# Fitting a minibinder to an MmcQ/YjbR protein

A tryptophan sits in a loop of our target, its broad aromatic ring bordering a site rich in lysines and arginines. The target is an MmcQ/YjbR family DNA-binding protein from Eubacteriales, possibly just one domain of it, and the binder is a helical miniprotein of 93 residues. Every structure and binding effect described here is a computational prediction, not a measurement.

Target sequence: MKYEWLDEYLLSLPGAEKDYKPEWAWFRYMIRGKLFAAVCSPRGMKDAAYNGHDLVNLKCGPAEAELLRAQHPEILPGFYCDKRLWIACLLDGALPDRVLRDLCANSHRLVLEKLPKYVQREILGE

Starting binder: GAKKRNYTLENAADYLDEYSASPDLMKELIDFLEWLIKEVSKMKGKIAKKLVKEAKKALKILKKGVKKGDGELIYEAMSRLSGVTELFEELVA

Predicted starting complex, target first:
């Protein structure tokens, strides 16, 4: 995996907790049980674009996801996800660190904003 | 205690969002799609008919994928779910 900072950065985001789901071989990053990032390494899929790559699934706005996939060959529809709402960033491509970092932060924001306001305040220390 | 999953047309978008990347919730997604098909089948119109048709396709593939533990079928079902979500958004717009 090219982005050695990824795990530490995802865990630095407010309220982030990590677990592992062996059934899907996902490392999950969650806010109060709600997923905002999942790292996995797909194998044996008919769509070969996923095979042999580490990737991170990230939540994204539908219009932005479409634009990002048009601009970046290393951004695919989310793996095992609703393809309108999630992207998969291949972790062995040419995506600049700042772009991936911003996408991680945006995914976290989208998930945080859906939580009850009092939970958001608790997580943000407000 | 654990909260009941009481689906309504008002809260359906939130459940579609919750089920959008939670493969450990596949049984719950199946139940949701069965509820959605039943509720939308009561409606008239082209969008409602398209939604029922697409939801039935997604549901059939998802049930088979879960029963067999088949990642290809689960991948296809989740791909079809995006069409269901889009049609639901159009229905309630």
């Amino acid at each position: 995996m090219k982005y050695e900072w990824l795990d530490e950065y995802l865990l630095s985001l407010p309220g982030a907790e990590k677990d592992y789901k062996p059934e899907w071989a996902w490392f999950r990053y969650m806010i109060r049980g709600k997923l905002f990032a999942a790292v996995c390494s797909p194998r044996g899929m008919k769509d070969a674009a996923y095979n042999g790559h580490d990737l991170v699934n990230l939540k994204c706005g539908p219009a932005e996801a479409e634009l990002l996939r048009a601009q970046h060959p290393e951004i695919l529809p989310g793996f095992y996800c609703d393809k309108r709402l999630w992207i998969a960033c291949l972790l062995d491509g040419a995506l600049p660190d700042r772009v991936l970092r911003d996408l991680c932060a945006n995914s976290h924001r989208l998930v945080l904003e859906k939580l009850p306001k009092y939970v958001q305040r608790e997580i943000l220390g407000e | 205690g654990a909260k009941k999953r009481n689906y309504t047309l008002e809260n359906a978008a939130d459940y579609l969002d919750e089920y959008s990347a939670s493969p450990d919730l596949m049984k719950e997604l199946i139940d949701f799609l069965e509820w959605l098909i039943k509720e939308v089948s009561k409606m008239k119109g082209k969008i409602a008919k398209k939604l029922v048709k697409e939801a039935k396709k997604a549901l059939k593939i998802l049930k088979k994928g879960v029963k067999k533990g088949d990642g290809e079928l689960i991948y296809e079902a989740m791909s079809r779910l995006s069409g269901v979500t889009e049609l639901f958004e159009e229905l309630v717009a």

The binder meets the target through helix 1, the loop after it, and helix 4. Each trial makes a mutation in the current lead, the best design so far, and is judged against it.

## Trial 1: S20→N

With S20→N, predicted binding deteriorates sharply. The helix 1 serine rests against target D82, shares a backbone hydrogen bond with it, and also hydrogen-bonds to target W86. The asparagine variant has no reliable modelled placement. Its longer side chain may not fit where the backbones come so close. The serine stays.

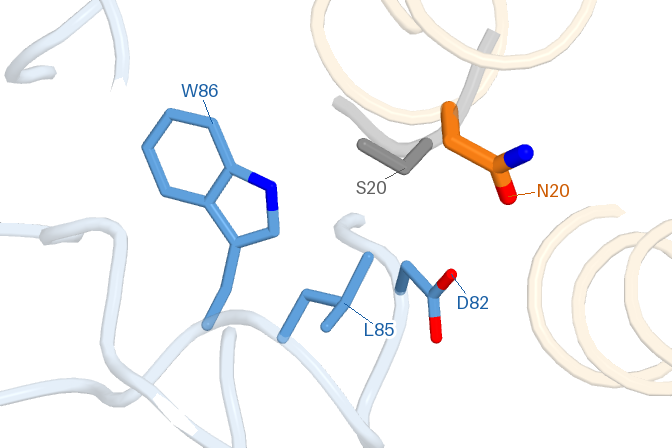
S20→N beside target D82, L85 and W86, with the old side chain in gray, the new one in orange and target residues in blue. Each close-up shows one of several predicted models, with close polar atoms joined by dashes; some don't hold up in repeat predictions, and the text doesn't count them.

## Trial 2: D24→V

By the model's reckoning, D24→V makes a far weaker binder. This loop aspartate lies against target K21 and forms a salt bridge with R28. Valine offers no charge to these basic neighbors, a plausible cause, though the variant's position is too uncertain to show new contacts. The mutation is dropped.

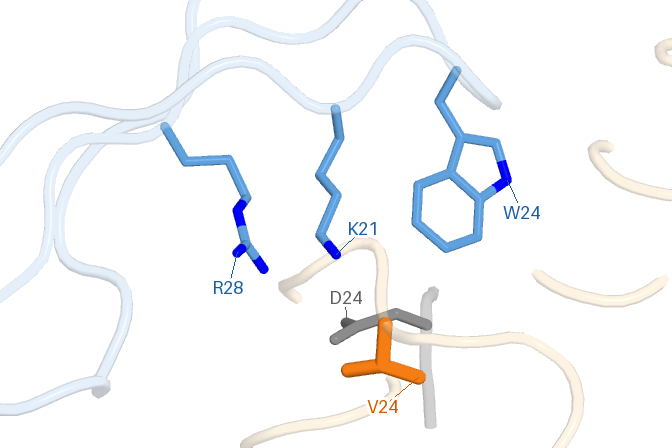
D24→V with target K21, W24 and R28.

## Trial 3: E72→N

Next is E72→N, and computed binding improves. The helix 4 glutamate touches target M45 and K46 and hydrogen-bonds to the K46 backbone. Asparagine keeps all this and bonds to the backbone of target G44 too. A shorter amide, able to both donate and accept hydrogen bonds, seems to suit this loop. The variant becomes the current lead.

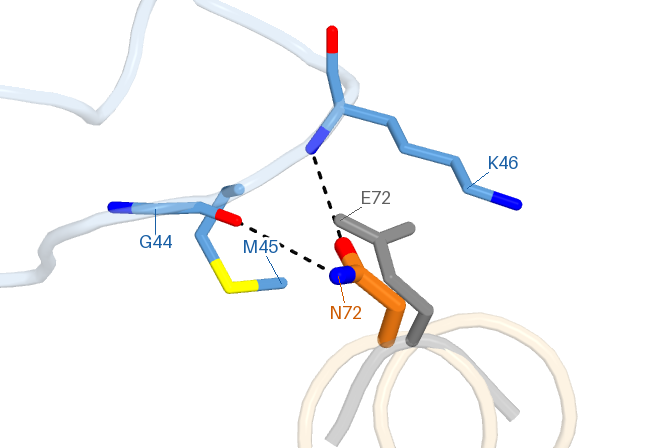
E72→N with target G44, M45 and K46.

## Trial 4: E86→S

Predicted binding declines with E86→S. On helix 4, glutamate leans against target R84, which serine only grazes. Binder S82 also leaves R84, gaining hydrogen bonds to target D82 and the K83 backbone. Thinner packing around the arginine may be the cost, and the lead is unchanged.

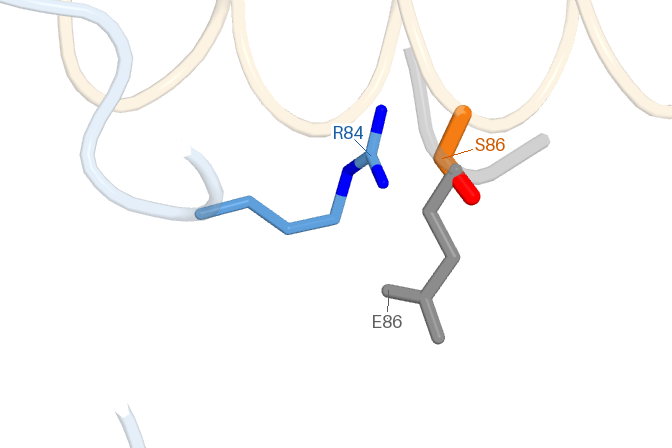
E86→S with target R84.

## Trial 5: P23→E

The model rates P23→E a much weaker binder. The loop proline nestles against target W24 and W26. Glutamate touches target K21 and W24 but loses W26, and brings its negative charge close to the target's own E23. Lost ring packing and repulsion probably outweigh a new contact between binder M26 and target W24. Proline remains.

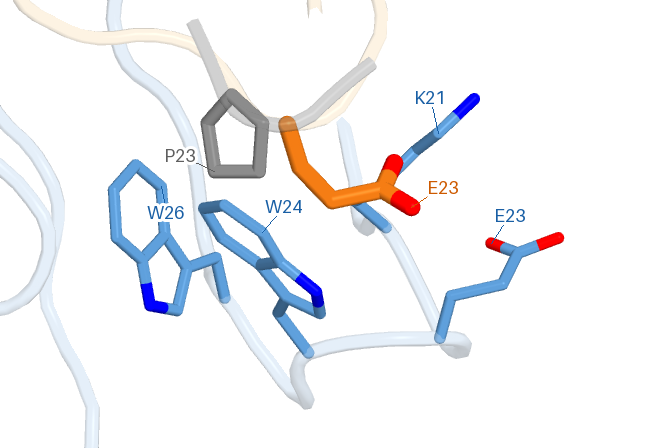
Binder P23→E with target K21, E23, W24 and W26.

## Trial 6: P23→A

Here the mutation is P23→A, and predicted binding worsens. Alanine touches target W24 and hydrogen-bonds to it through the binder backbone, but misses W26. Binder S82 shifts its contacts as in trial 4. With no charge introduced, the decline suggests that proline's ring matters in itself, for packing or loop stiffness. It is kept.

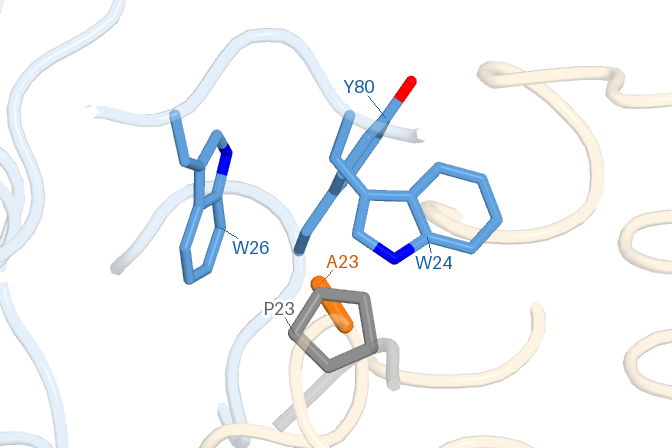
P23→A with target W24, W26 and Y80.

## Trial 7: S22→D

With S22→D, computed binding improves. This loop serine has no lasting contact with the target, whereas aspartate forms a salt bridge with target R28 and touches L35. Binder P23 now reaches target Y80, and binder D24 pairs with target K21, though it also nears target E23.

Some contacts go: binder S20 with target W86, A21 with C81, and S82 with R84. Extra negative charge beside a basic patch appears to be worth that trade, and this becomes the current lead.

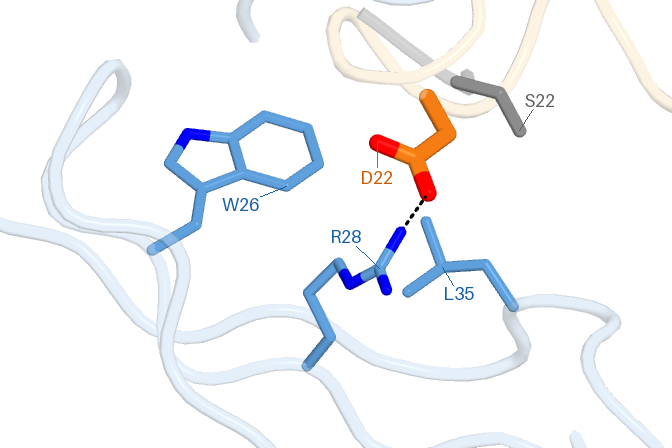
S22→D with target W26, R28 and L35.

## Trial 8: E86→A

In the model, E86→A binds about as well as the current lead. Alanine maintains glutamate's contact with target R84, so the charge looks dispensable. Alanine may do better than serine by preserving that packing or by favoring the helix, although serine was tried on an earlier lead. Without a gain, E86 stays.

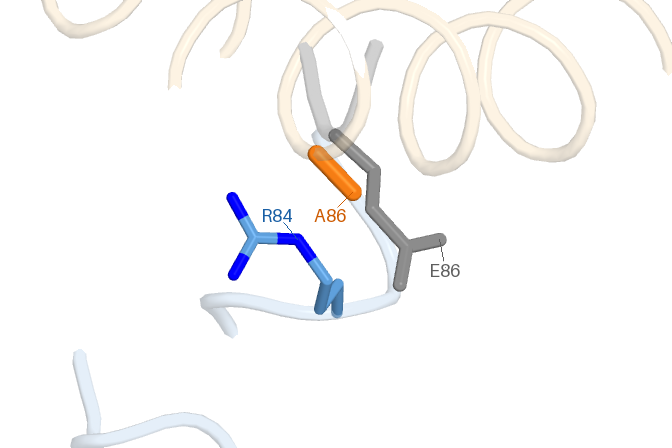
E86→A with target R84.

## Trial 9: P23→Y

For P23→Y, predicted binding falls steeply. Tyrosine retains proline's contacts with target W24, W26 and Y80 and adds a hydrogen bond to W24, while binder M26 loses touch with W24. These contacts hardly explain so large a drop. Proline's compact, rigid shape may be what the loop needs, and it stays.

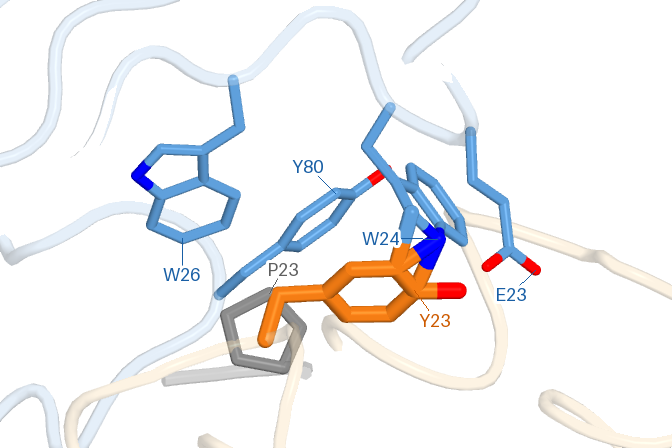
P23→Y with target E23, W24, W26 and Y80.

## Trial 10: D17→M

Computed binding deteriorates greatly with D17→M. The helix 1 aspartate forms a salt bridge with target K59; methionine lies against target W86 instead, and the whole binder shifts. New contacts appear elsewhere, but binder S20 loses its backbone bond to target D82, A21 leaves W86, and D22 leaves L35. The salt bridge may hold this helix in register. The mutation is discarded.

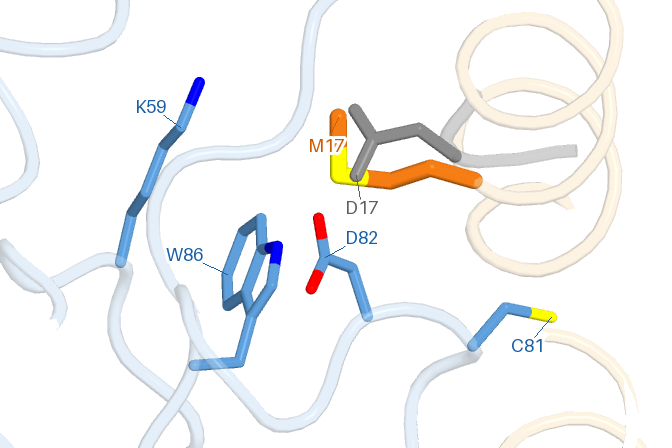
D17→M, with the old binder laid onto the new pose, beside target K59, C81, D82 and W86.

## Trial 11: M78→Y

By the model's reckoning, M78→Y is a stronger binder. Both side chains reach from helix 4 to target Y80 and C81. The backbone of binder G71 gains a hydrogen bond to Y80, while binder Y75 parts from target K83 and S82 gives up its bonds to target D82 and K83. The broad ring may seat Y80 more snugly. This variant is the new lead.

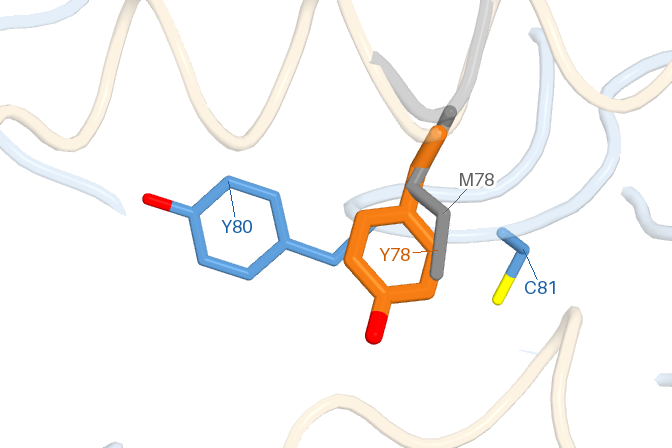
M78→Y with target Y80 and C81.

## Trial 12: D17→S

We turn to D17→S, where predicted binding worsens dramatically. Serine still reaches target K59, but a neutral hydrogen bond replaces the salt bridge, and binder Y75 loses its hydrogen bond to target Y50. Together with the methionine result, this points to a need for the negative charge itself. D17 is retained.

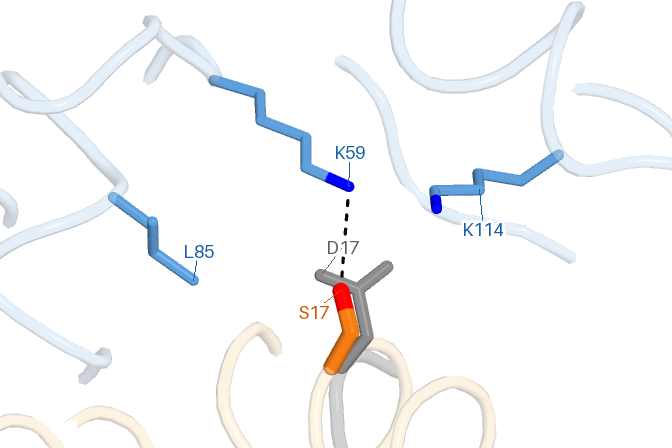
D17→S with target K59, L85 and K114.

## Trial 13: Y78→S

With Y78→S, modelled binding declines. Serine still touches target Y80 and C81 and adds a hydrogen bond to K83, and binder Y75 and S82 regain the contacts lost in trial 11. However, binder G71 loses its bond to target Y80, N72 its bond to G44, and E18 its packing against K34. Bulk seems more useful here than extra polar contacts, so tyrosine stays.

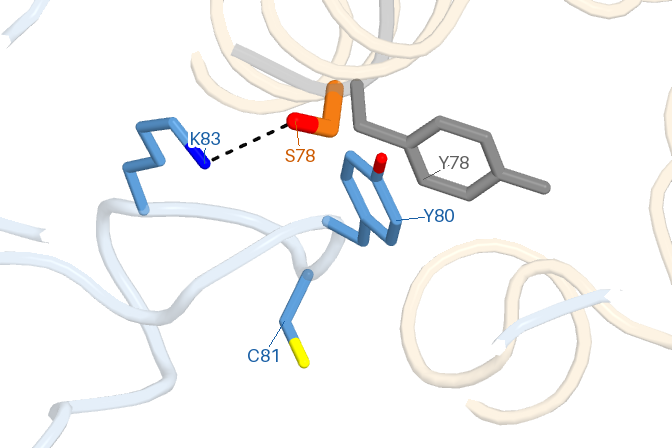
Y78→S with target Y80, C81 and K83.

## Trial 14: A21→V

The model makes A21→V a far weaker binder. Alanine, on helix 1, sits against target W86. Valine touches target L35 and C81 as well, while binder D22 loses L35. More contact need not mean a better fit: the branched side chain may crowd a tight spot, and it is less suited to a helix. Alanine remains.

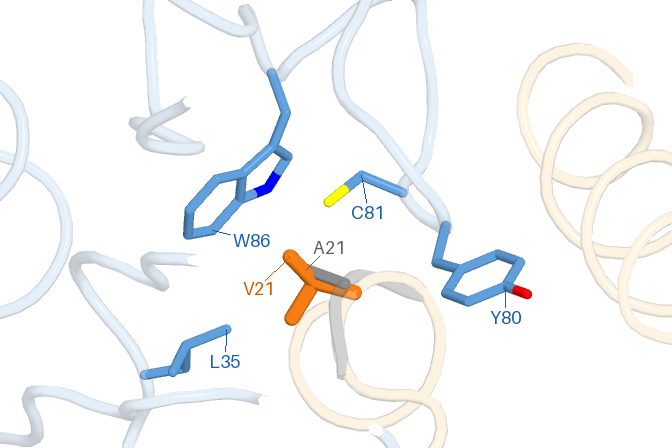
A21→V with target L35, Y80, C81 and W86.

## Trial 15: N72→S

For N72→S, computed binding worsens. Serine merely brushes target K46 and Y80, giving up asparagine's bonds to the G44 and K46 backbone and its contact with M45. Binder Y75 also trades target Y50 for K83. Serine is probably too short to hold this loop, and the lead stands.

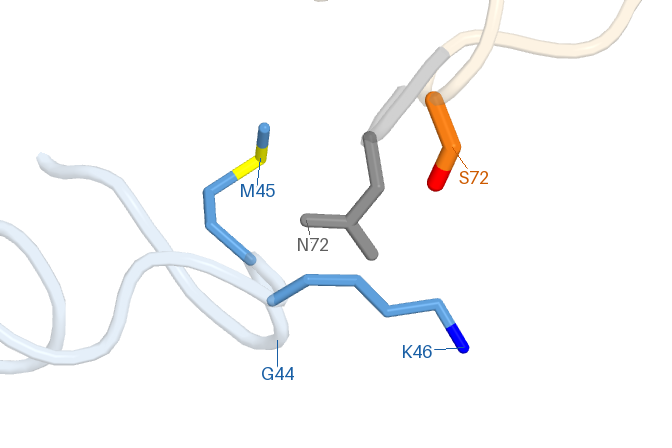
N72→S with target G44, M45 and K46.

## Trial 16: N72→Y

Predicted binding drops sharply with N72→Y. Tyrosine lies along target G44, M45 and K46 and keeps the hydrogen bond to the G44 backbone, but loses the one to K46. That alone may not explain the size of the fall; the ring could also be too bulky here. Asparagine is kept.

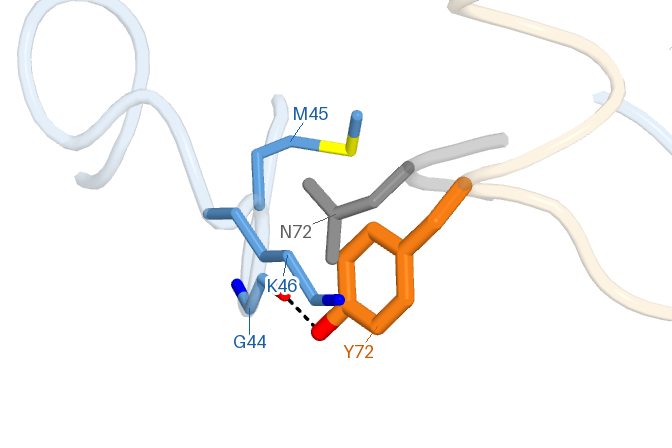
N72→Y with target G44, M45 and K46.

## The resulting design

The best design is the lead from trial 11, carrying S22→D/E72→N/M78→Y. It is predicted to bind far better than the starting binder, with a confidently modelled interface.

Final binder: GAKKRNYTLENAADYLDEYSADPDLMKELIDFLEWLIKEVSKMKGKIAKKLVKEAKKALKILKKGVKKGDGNLIYEAYSRLSGVTELFEELVA

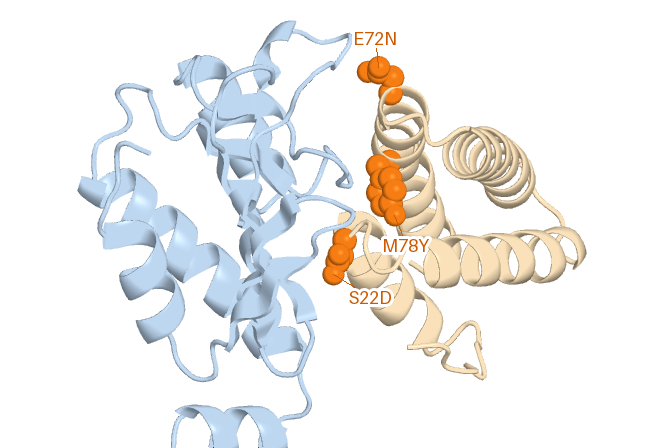
The final complex, with the target in pale blue, the binder in pale orange and the side chains that differ from the start as orange spheres.

## What this target wants

The predictions favor acidic side chains facing the target's basic residues: binder D17 against K59, and binder D22 and D24 around R28 and K21. Between them, they favor a small serine at binder position 20 beside target D82, alanine at 21 against target W86, and proline at 23 against target W24, W26 and Y80.

On helix 4, they favor asparagine at 72 to bond with the backbone of target G44 and K46, and tyrosine at 78 against target Y80 and C81. Position 86 accepts glutamate or alanine, both of which touch target R84. Binder E18, I74, Y75, T85 and E89 also contribute modelled contacts, but remain untested.

The predictions argue against neutralizing binder D17 or D24, enlarging S20 or A21, replacing P23, or putting serine at 72, 78 or 86. Position 72 also disfavors a bulky ring. Throughout, the right size and charge appear to matter more than touching additional target residues.